Student: The target is the molybdenum cofactor biosynthesis protein from Bacteria.
Target sequence: MKIIKLEWRRLTQGGKTCDRCSDTGWEVRRAASELRKLGWEVLLEEIPLDEESLDQSNIILINGVPIEEILPGAQKSESCCASCGEMLGAPVMCRTVQYNGTTHEAIPASMIMEAAALCKEEFSE
Starting antibody Fv, each chain numbered sequentially (H: heavy, L: light): VH: EVQLVESGGGLVQPGGSLRLSCAASGFTLKVYRMHWVRQAPGKGLEWVASILPLVDRTSYADSVKGRFTISADTSKNTAYLQMNSLRAEDTAVYYCARYDYDDKGYWGQGTLVTVSS VL: DIQMTQSPSSLSASVGDRVTITCRASQSIFYSLAWYQQKPGKAPKLLIYSAKKLQSGVPSRFSGSRSGTDFTLTISSLQPEDFATYYCQQALTRPLTFGQGTKVEIK

Here is the predicted structure of the unmutated complex.
């Protein structure tokens, strides 16, 4: 049985998050559910961030490592984020992940599951 | 407290080999990207190699590819740099560094490698 | 590879002066930039990470900012202990690359 810690960090303000983070939230929960169906033990943590940590918003970590560090050829990127801009009252660039020639504003469950599969297996206890 | 302690530097002739060690304490090395960065005397900083032990993924600067091998022993919480076919231009202080995902770097104090005939 | 172009290569300033050092990345690096201080015979010391975040124990006279691919390190009031060489460094992709350094001389 594989055991993983799945962590999702997103900007919140007044108990709300922006549209692209909300979409990622659905994908994260779907990925956790699918991994559990495959017999994995998944510890899922959803961590709210404040405005000062905008650059870390929409980060997904597996065992403490961001998925773009795990997926071969993936990297951080950015795009103009209207929903966070309205939430914060100023134009902002939000974090995206570029992978296989595609810029992902919302992180699909398939990428999360691919990254989880690439991690070295640990002994179960 | 995070600590990185490099060792294994010394004087070696061109074509020779050395193995550098980076003993880590205060954190679990397996889940961090570990790097070797070097600085030739009077020069700037040059990235050499990195490893992410969690997925056993390595990468190398073009200047050392094929000659140097980065590795990690997670049971000893130690990273290594095996340096083969050493050249005079490899003379430098070699730093071990841990990089967090927010680009925060933790560096050791370095170990000197001198390649001279 | 991402080139980091740092300027100036050296500068002279008096104690109390505002000092500005710039780095330009050859392409977008998001906030994946750090600033280091290095004194002779010492390892580089982290000042700023994620372009703007002050490392613990670093005086508040140091600050970092980003405008697109242009990054700035500012020392609001130069002190005698700030005599050093400063490097920017991108950490977005391998190879990790450094600016060529800026030597800050007091006086």
């Amino acid at each position: 049985m594989k055991i993983i810690k799945l962590e999702w960090r997103r900007l919140t303000q007044g108990g709300k998050t922006c549209d692209r983070c909300s979409d990622t939230g659905w994908e994260v929960r779907r990925a956790a559910s699918e991994l559990r169906k495959l017999g994995w033990e998944v510890l899922l943590e959803e961590i709210p961030l404040d405005e000062e940590s905008l650059d870390q918003s929409n980060i997904i970590l597996i065992n403490g490592v961001p998925i773009e560090e795990i997926l071969p050829g993936a990297q951080k990127s950015e795009s103009c984020c209207a929903s966070c801009g309205e939430m914060l009252g100023a134009p902002v660039m939000c974090r995206t992940v570029q992978y296989n020639g595609t810029t992902h504003e919302a992180i699909p469950a398939s990428m999360i599951m691919e990254a989880a599969a690439l991690c070295k297996e640990e002994f179960s206890e | 407290e995070v600590q990185l302690v490099e060792s294994g530097g010394g004087l070696v002739q061109p074509g020779g080999s050395l193995r550098l060690s980076c003993a880590a304490s205060g954190f679990t090395l397996k889940v961090y990207r570990m790097h070797w960065v070097r600085q030739a005397p009077g020069k700037g900083l040059e990235w050499v190699a990195s490893i992410l032990p969690l997925v056993d993924r390595t990468s190398y600067a073009d200047s050392v590819k094929g000659r140097f091998t980065i590795s990690a022993d997670t049971s000893k919480n130690t990273a290594y740099l095996q340096m083969n076919s050493l050249r005079a231009e490899d003379t430098a202080v070699y730093y071990c560094a841990r990089y967090d995902y927010d680009d925060k770097g933790y560096w050791g104090q370095g170990t000197l490698v001198t390649v001279s005939s | 590879d991402i080139q980091m172009t740092q300027s100036p290569s050296s500068l002279s300033a008096s104690v109390g002066d505002r000092v500005t050092i710039t780095c330009r990345a050859s392409q977008s690096i998001f906030y994946s930039l750090a600033w280091y201080q290095q004194k002779p015979g010492k390892a580089p010391k982290l000042l700023i990470y994620s372009a703007k975040k002050l490392q613990s124990g670093v005086p508040s006279r140091f600050s970092g900012s980003r405008s697109g691919t242009d990054f700035t390190l500012t020392i609001s009031s130069l002190q005698p202990e700030d005599f050093a060489t400063y490097y920017c460094q991108q950490a977005l992709t391998r190879p990790l690359t450094f600016g060529q350094g800026t030597k800050v001389e007091i006086k």
All structures and outcomes here are computed, so any change in binding is a prediction, not a measurement.

Student: The first variant carries H:Leu52 to Ile and L:Lys53 to Ala. What do the old residues touch?

Tutor: H:Leu52, in CDR-H2, lies against the target's Val65 and Glu69. L:Lys53, in CDR-L2, forms a salt bridge with the target's Asp55. The pair is predicted to be tolerated: it scores level with the reference, which stays the starting design. H:Ile52 keeps Glu69 but loses Val65, while L:Ala53 makes no steady contact. Ile is as greasy as Leu, which may be why the heavy-chain contact partly survives. The lost salt bridge shows no clear cost here, though the pairing could hide a small one.

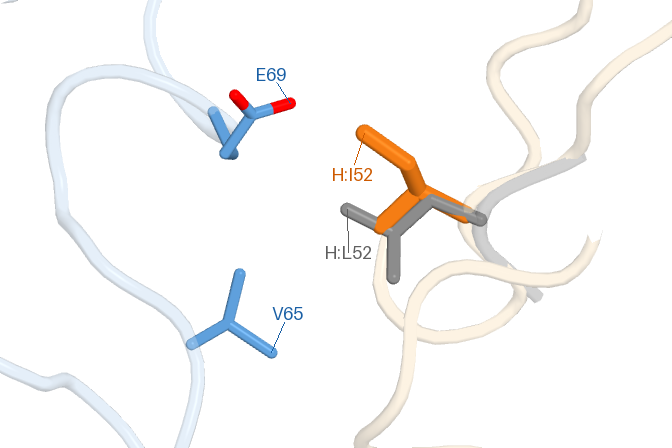
H:Leu52 (gray) to Ile (orange), with the target's Val65 and Glu69 in blue. Here and below, any dashes link polar atoms that lie close in one sampled model; a bond that most other predictions lack is treated as absent in the text.

Student: Next, H:Tyr101 to Leu comes with L:Ser28 to Glu.

Tutor: H:Tyr101, in CDR-H3, hydrogen-bonds to the target's Arg9 and rests on Arg9, Ile59, Leu61 and Pro66. L:Ser28, in CDR-L1, hydrogen-bonds to the target's Glu78. This variant is predicted to be damaging, so the reference is unchanged. H:Leu101 reaches only Ile59 and Pro66, and L:Glu28 has no steady partner. Leu has neither the aromatic ring nor the hydroxyl of Tyr, a plausible source of the loss. Yet L:Glu28 also brings a negative charge near Glu78, and the pair doesn't separate the two effects.

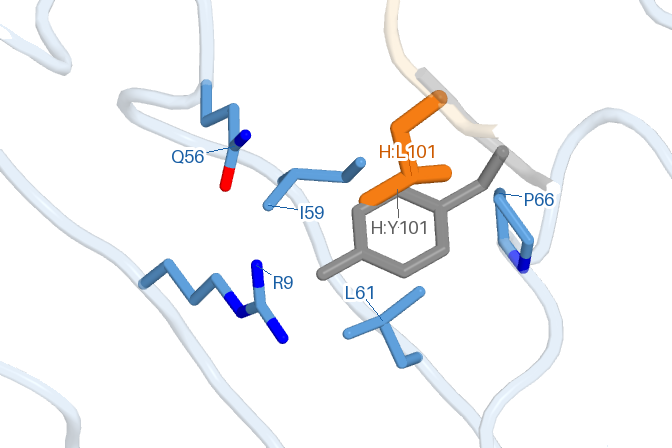
H:Tyr101 to Leu, beside the target's Arg9, Gln56, Ile59, Leu61 and Pro66.

Student: What about H:Leu52 to Ile again, now with H:Val55 to Leu?

Tutor: Both sit in CDR-H2. H:Leu52 covers the target's Val65 and Glu69, while H:Val55 only grazes Ile70, Leu118, Cys119 and Lys120. By the score, the variant is neither superior nor inferior, and the reference holds. H:Ile52 again keeps Glu69 alone. H:Leu55 makes firmer contact with Ile70 and Cys119, as a larger greasy side chain might. Against that, neighboring H:Leu54 loses its contact with Cys119 and its backbone hydrogen bond with Lys120, so gains and losses may offset each other.

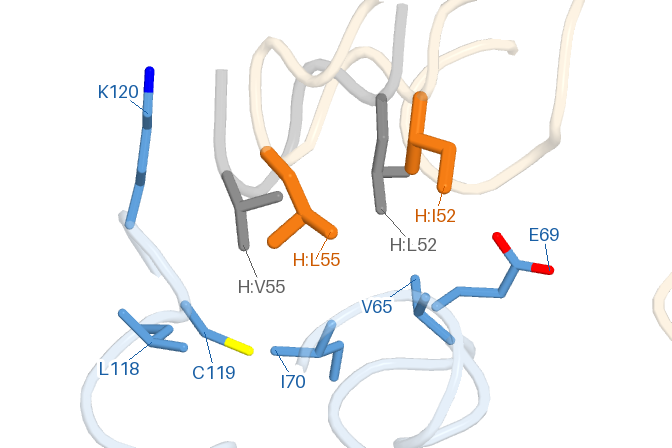
H:Val55 to Leu and H:Leu52 to Ile, near the target's Val65, Glu69, Ile70, Leu118, Cys119 and Lys120.

Student: The next variant joins H:Asp103 to Trp with L:Phe30 to Ile.

Tutor: H:Asp103, in CDR-H3, has a salt bridge with the target's Lys76. L:Phe30, in CDR-L1, leans on Asp55, Glu78 and Arg95. The mutations are tolerated together, with no real change predicted, and the reference remains. H:Trp103 still meets Lys76, but through its ring surface instead of a charge. L:Ile30 shifts to Lys76, Ser77 and Glu78. Two nearby light-chain hydrogen bonds, from L:Ser28 and L:Ser32, disappear. The contacts don't reveal whether one mutation helps while the other hurts.

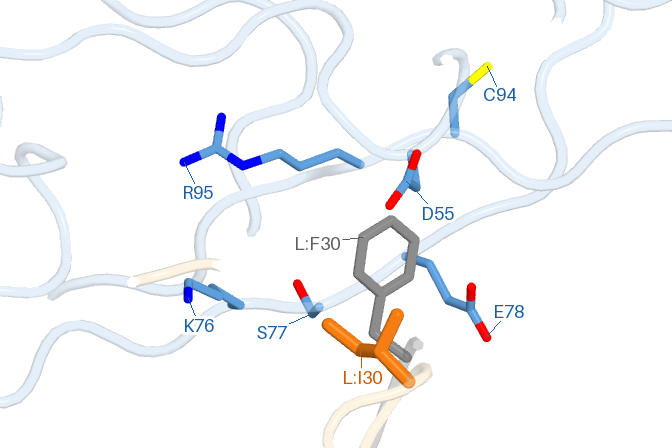
L:Phe30 to Ile, facing the target's Asp55, Lys76, Ser77, Glu78, Cys94 and Arg95.

Student: Then H:Val55 to Thr, along with L:Ser50 to Gly.

Tutor: H:Val55 grazes the target's Ile70, Leu118, Cys119 and Lys120, and L:Ser50, in CDR-L2, brushes Asp55. The prediction is strongly damaging, and the reference stays. The modelled complex is too uncertain to give new contacts. Thr is close to Val in size but more polar, which may suit the greasy Ile70 and Leu118 less well. Still, such light contacts don't explain so large a drop, and L:Gly50 could share the blame.

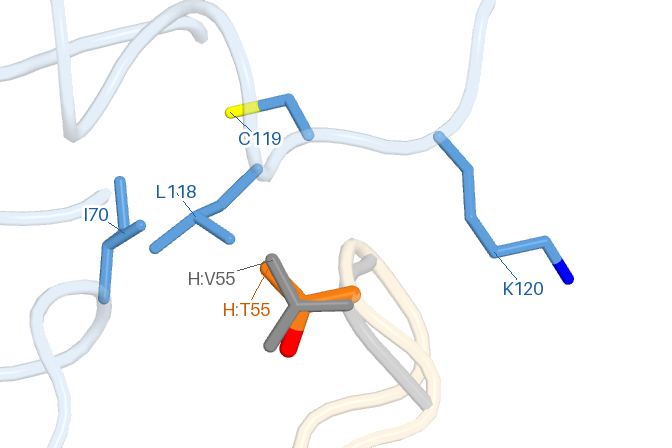
H:Val55 to Thr, close to the target's Ile70, Leu118, Cys119 and Lys120.

Student: How does L:Ser28 to Lys fare with L:Leu92 to Tyr?

Tutor: L:Ser28 hydrogen-bonds to the target's Glu78, and L:Leu92, in CDR-L3, lies on Lys76. The pair comes out on par with the reference, which is kept. L:Lys28 finds no steady partner, despite a charge opposite to that of Glu78. L:Tyr92 spreads over Gln75 and Lys76 and hydrogen-bonds to the backbone of Lys76. Elsewhere, H:Arg57 loses a hydrogen bond to the backbone of Glu69, and L:Phe30 gives up Asp55 and Arg95. Those losses may cancel what Tyr adds.

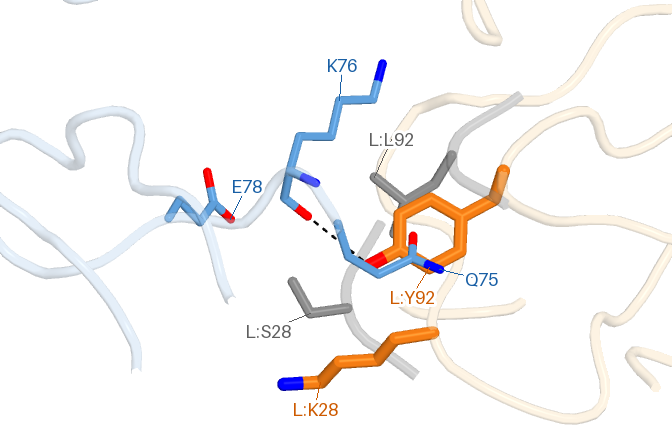
L:Leu92 to Tyr and L:Ser28 to Lys, by the target's Gln75, Lys76 and Glu78.

Student: Now H:Leu52 to Phe with L:Phe30 to Leu.

Tutor: H:Leu52 contacts the target's Val65 and Glu69; L:Phe30 contacts Asp55, Glu78 and Arg95. This variant is far inferior by the score, so the reference doesn't move. Again the predicted complex is too unsure for its contacts to be read. Phe is bulkier than Leu and may crowd the spot at H:52, but L:Leu30 changes at the same time, so the cause stays open.

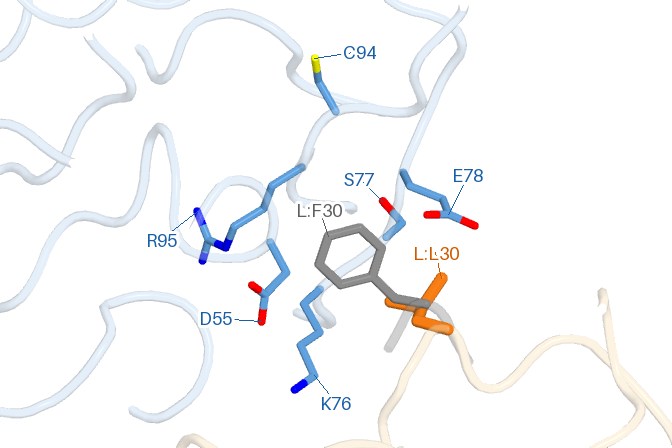
L:Phe30 to Leu, opposite the target's Asp55, Lys76, Ser77, Glu78, Cys94 and Arg95.

Student: L:Phe30 to Val comes alone. What happens?

Tutor: The Phe leans on the target's Asp55, Glu78 and Arg95. Its replacement is predicted to be advantageous, and this variant becomes the new reference. L:Val30 sits against Lys76, Ser77 and Glu78. Neighboring L:Tyr31 gains a hydrogen bond to the backbone of Asp55, while L:Ser28 loses its bond to Glu78. As a single mutation, it earns the credit cleanly. A likely reason is that the smaller side chain settles closer to this strand and leaves room for L:Tyr31.

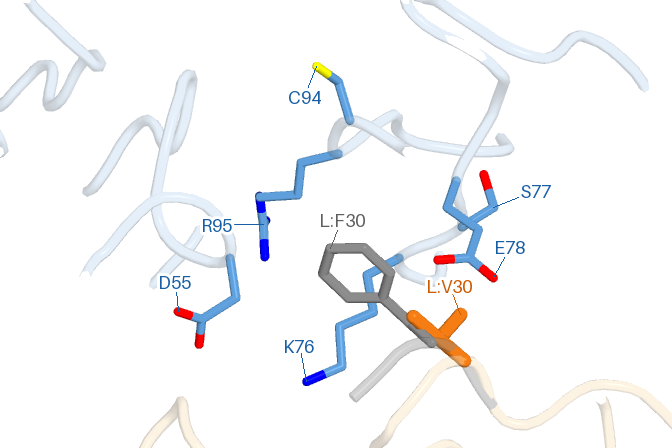
L:Phe30 to Val, next to the target's Asp55, Lys76, Ser77, Glu78, Cys94 and Arg95.

Student: On that reference, H:Arg33 to Trp is combined with L:Tyr31 to Ile.

Tutor: H:Arg33, in CDR-H1, has a salt bridge with the target's Glu69. L:Tyr31, in CDR-L1, rests on Asp55 and hydrogen-bonds to its backbone. Swapping both is tolerated, and the reference keeps its place. H:Trp33 holds on to Glu69 with a hydrogen bond and ring contact, so the position still has a way to engage this acid without a charge. L:Ile31 touches Asp55 but loses the hydrogen bond. The salt bridge between H:Lys30 and Glu122 also goes.

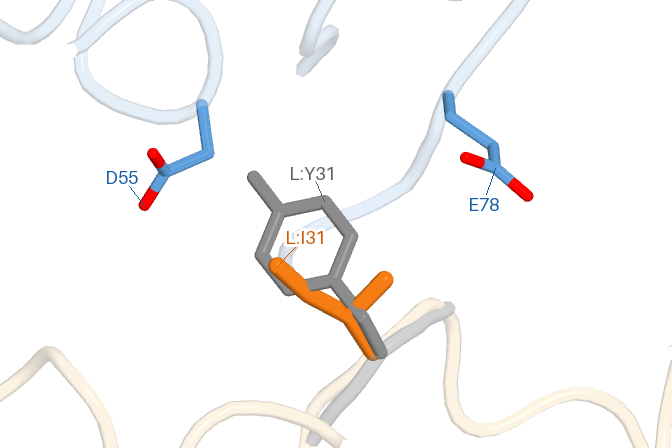
L:Tyr31 to Ile, around the target's Asp55 and Glu78.

Student: What follows from H:Leu54 to Val with H:Asp103 to Gln?

Tutor: H:Leu54, in CDR-H2, covers the target's Val65 and Cys119, and its backbone hydrogen-bonds with that of Lys120. H:Asp103 forms a salt bridge with Lys76. The result is heavily damaging in the prediction, and the reference stands. No reliable set of new contacts emerges. Val is shorter than Leu and may fill the greasy contact less well; Gln, for its part, lacks the charge that pairs with Lys76. Which matters more can't be told.

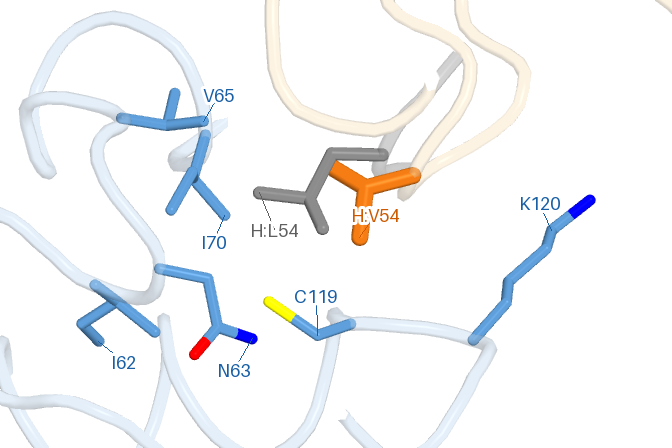
H:Leu54 to Val, near the target's Ile62, Asn63, Val65, Ile70, Cys119 and Lys120.

Student: And H:Arg57 to Trp with H:Tyr101 to Thr?

Tutor: H:Arg57, in CDR-H2, hydrogen-bonds to the backbone of the target's Glu69 and Ile70 and lies against Pro72. H:Tyr101 rests on Pro66 in this reference. Predicted binding falls sharply, so the reference is retained. The new pose is too doubtful to interpret. Thr is much smaller than Tyr and has no ring to cover Pro66, while Trp lacks the charge of Arg. Either change could contribute.

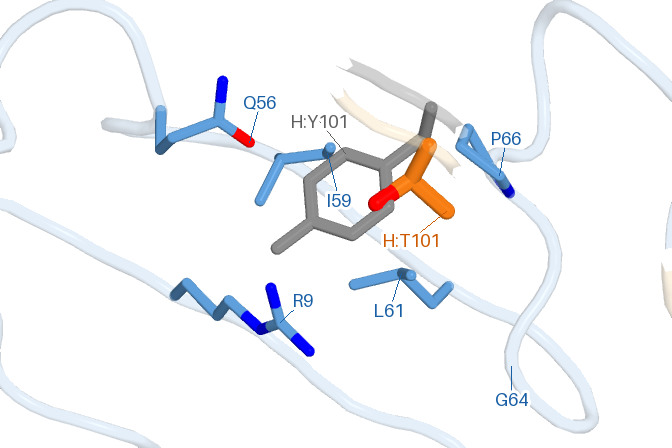
H:Tyr101 to Thr, beside the target's Arg9, Gln56, Ile59, Leu61, Gly64 and Pro66.

Student: Next is H:Asp56 to Gly with L:Leu92 to Ile.

Tutor: H:Asp56, in CDR-H2, skims the target's Lys120, and L:Leu92 sits on Gln75 and Lys76. The variant is tolerated, matching the reference without replacing it. H:Gly56 still skims Lys120, and L:Ile92 retains both of its neighbors. Leu and Ile are similar in size and greasiness, which fits the flat result. L:Tyr31 does lose its hydrogen bond to the backbone of Asp55, without visible penalty.

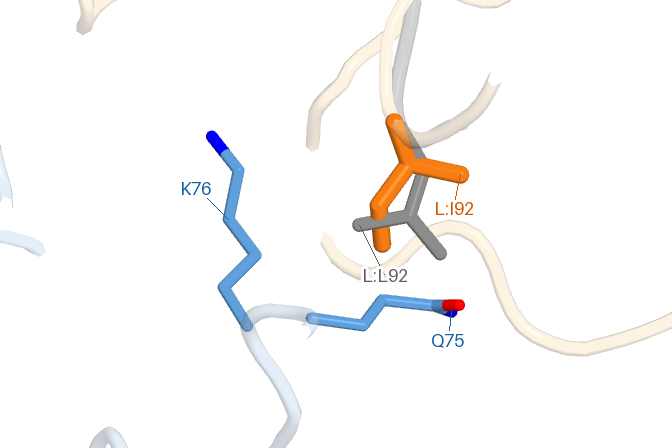
L:Leu92 to Ile, over the target's Gln75 and Lys76.

Student: L:Leu92 to Ile returns, this time with H:Leu52 to Gln.

Tutor: L:Leu92 again covers the target's Gln75 and Lys76, and H:Leu52 lies on Glu69. This combination is inferior by the score, and the reference persists. H:Gln52 hydrogen-bonds to the backbone of Glu69, and L:Ile92 keeps its old contacts. Because L:Ile92 is also part of a tolerated pair, suspicion falls on H:Gln52, whose polar side chain gives up greasy contact. That is an inference, as H:Gln52 isn't tried alone.

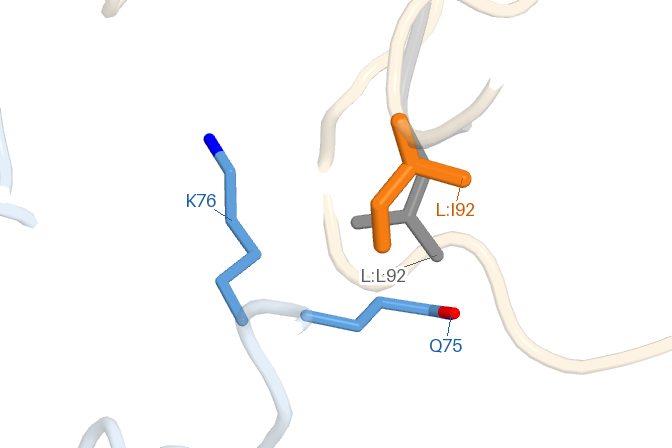
L:Leu92 to Ile, with the target's Gln75 and Lys76.

Student: Then H:Lys30 to Arg and L:Tyr31 to Trp.

Tutor: H:Lys30, in CDR-H1, has a salt bridge with the target's Glu122. L:Tyr31 rests on Asp55 and hydrogen-bonds to its backbone. The pair is predicted to be advantageous and becomes the reference. H:Arg30 keeps the salt bridge and adds a hydrogen bond to the backbone of Lys120. L:Trp31 extends across Asp55, Lys76 and Arg95, plausibly because its aromatic surface is larger. The credit belongs to the pair, since neither mutation is tested separately.

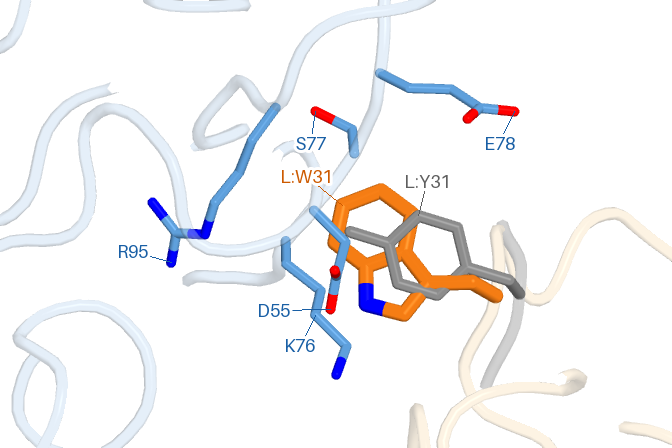
L:Tyr31 to Trp, among the target's Asp55, Lys76, Ser77, Glu78 and Arg95.

Student: From there, H:Val31 to Asn is paired with L:Leu92 to Gln.

Tutor: H:Val31, in CDR-H1, just reaches the target's Asn63 and Val65. L:Leu92 covers Gln75 and Lys76. Together the mutations are superior by the score, and they are carried forward in a new reference. H:Asn31 makes fuller contact with Asn63. L:Gln92 hydrogen-bonds to Lys76, both to its side chain and to its backbone, as a polar side chain can and Leu can't. H:Tyr101 also gains Gln56. The gain can't be divided between the mutations.

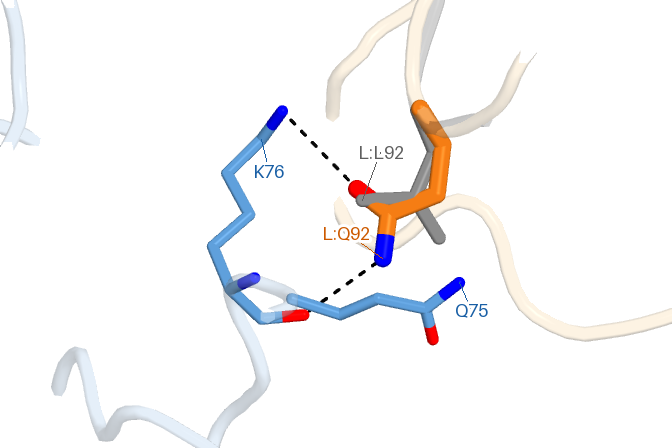
L:Leu92 to Gln, at the target's Gln75 and Lys76.

Student: What does H:Asn31 to Thr do by itself?

Tutor: H:Asn31 lies against the target's Asn63. Thr in its place is tolerated: the prediction barely distinguishes the two, and the reference is not replaced. H:Thr31 keeps the Asn63 contact. Both side chains are small and polar, a reasonable explanation for their equivalence.

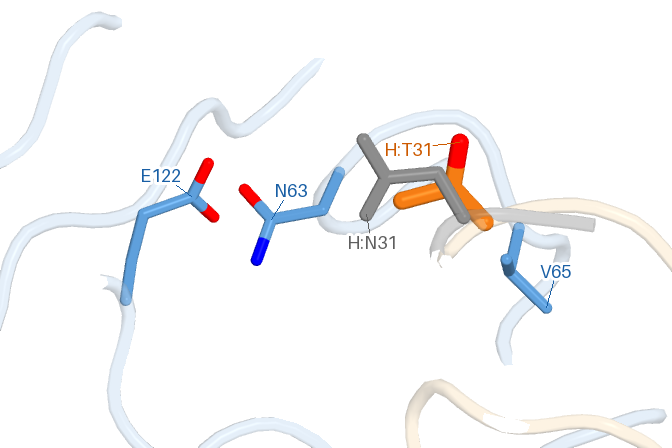
H:Asn31 to Thr, near the target's Asn63, Val65 and Glu122.

Student: Which design is the overall best, then?

Tutor: The reference with H:Asn31. Relative to the start it carries H:Lys30 to Arg, H:Val31 to Asn, L:Phe30 to Val, L:Tyr31 to Trp and L:Leu92 to Gln, and it is predicted to be far superior to the starting design.
Best design: VH: EVQLVESGGGLVQPGGSLRLSCAASGFTLRNYRMHWVRQAPGKGLEWVASILPLVDRTSYADSVKGRFTISADTSKNTAYLQMNSLRAEDTAVYYCARYDYDDKGYWGQGTLVTVSS VL: DIQMTQSPSSLSASVGDRVTITCRASQSIVWSLAWYQQKPGKAPKLLIYSAKKLQSGVPSRFSGSRSGTDFTLTISSLQPEDFATYYCQQAQTRPLTFGQGTKVEIK

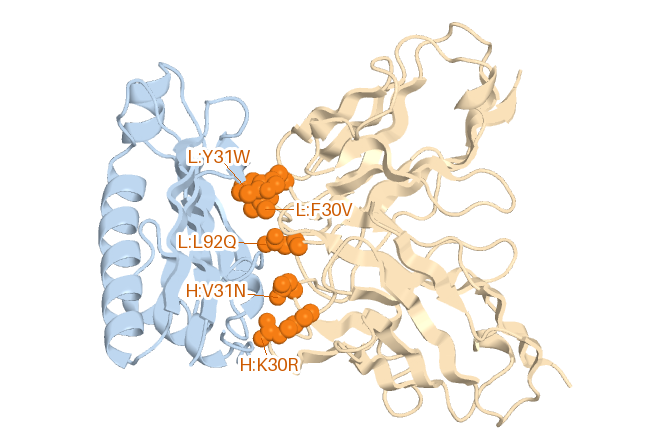
The whole final complex, with the target in pale blue, the binder in pale orange and the side chains that differ from the start as orange spheres.

Student: What does this target want from a binder?

Tutor: On the heavy chain, the predictions favor a greasy CDR-H2 against Val65, Ile70, Leu118 and Cys119. At H:52, Leu or Ile serves; Phe and Gln appear only in losing pairs. H:54 keeps Leu and H:55 accepts Val or Leu, while H:Val54 and H:Thr55 each belong to a badly failing pair. H:Tyr101 deserves to stay as a large aromatic residue with a hydroxyl, since both variants that replace it lose. H:Arg57, which holds the backbone of Glu69 and Ile70, is also best left alone, though its only replacement is tested alongside a change at H:101.

Charge matters around the edges. Arg at H:30 suits acidic Glu122, and H:33 can meet Glu69 through Arg or, it seems, Trp. At H:31, a small polar residue is enough.

On the light chain, the strand around Lys76 to Glu78 favors small, branched Val at L:30, the clearest single lesson here. Next to it, a broad aromatic Trp at L:31 and a hydrogen-bonding Gln at L:92 are favored, each with the doubt that comes from a paired test. L:28 offers little: its bond to Glu78 is absent even from improved designs, and adding a negative charge there is a poor bet.

The advice, then, is to keep the greasy center greasy, match charges at the rim, and avoid trimming H:Tyr101 or putting polar groups into the CDR-H2 contact.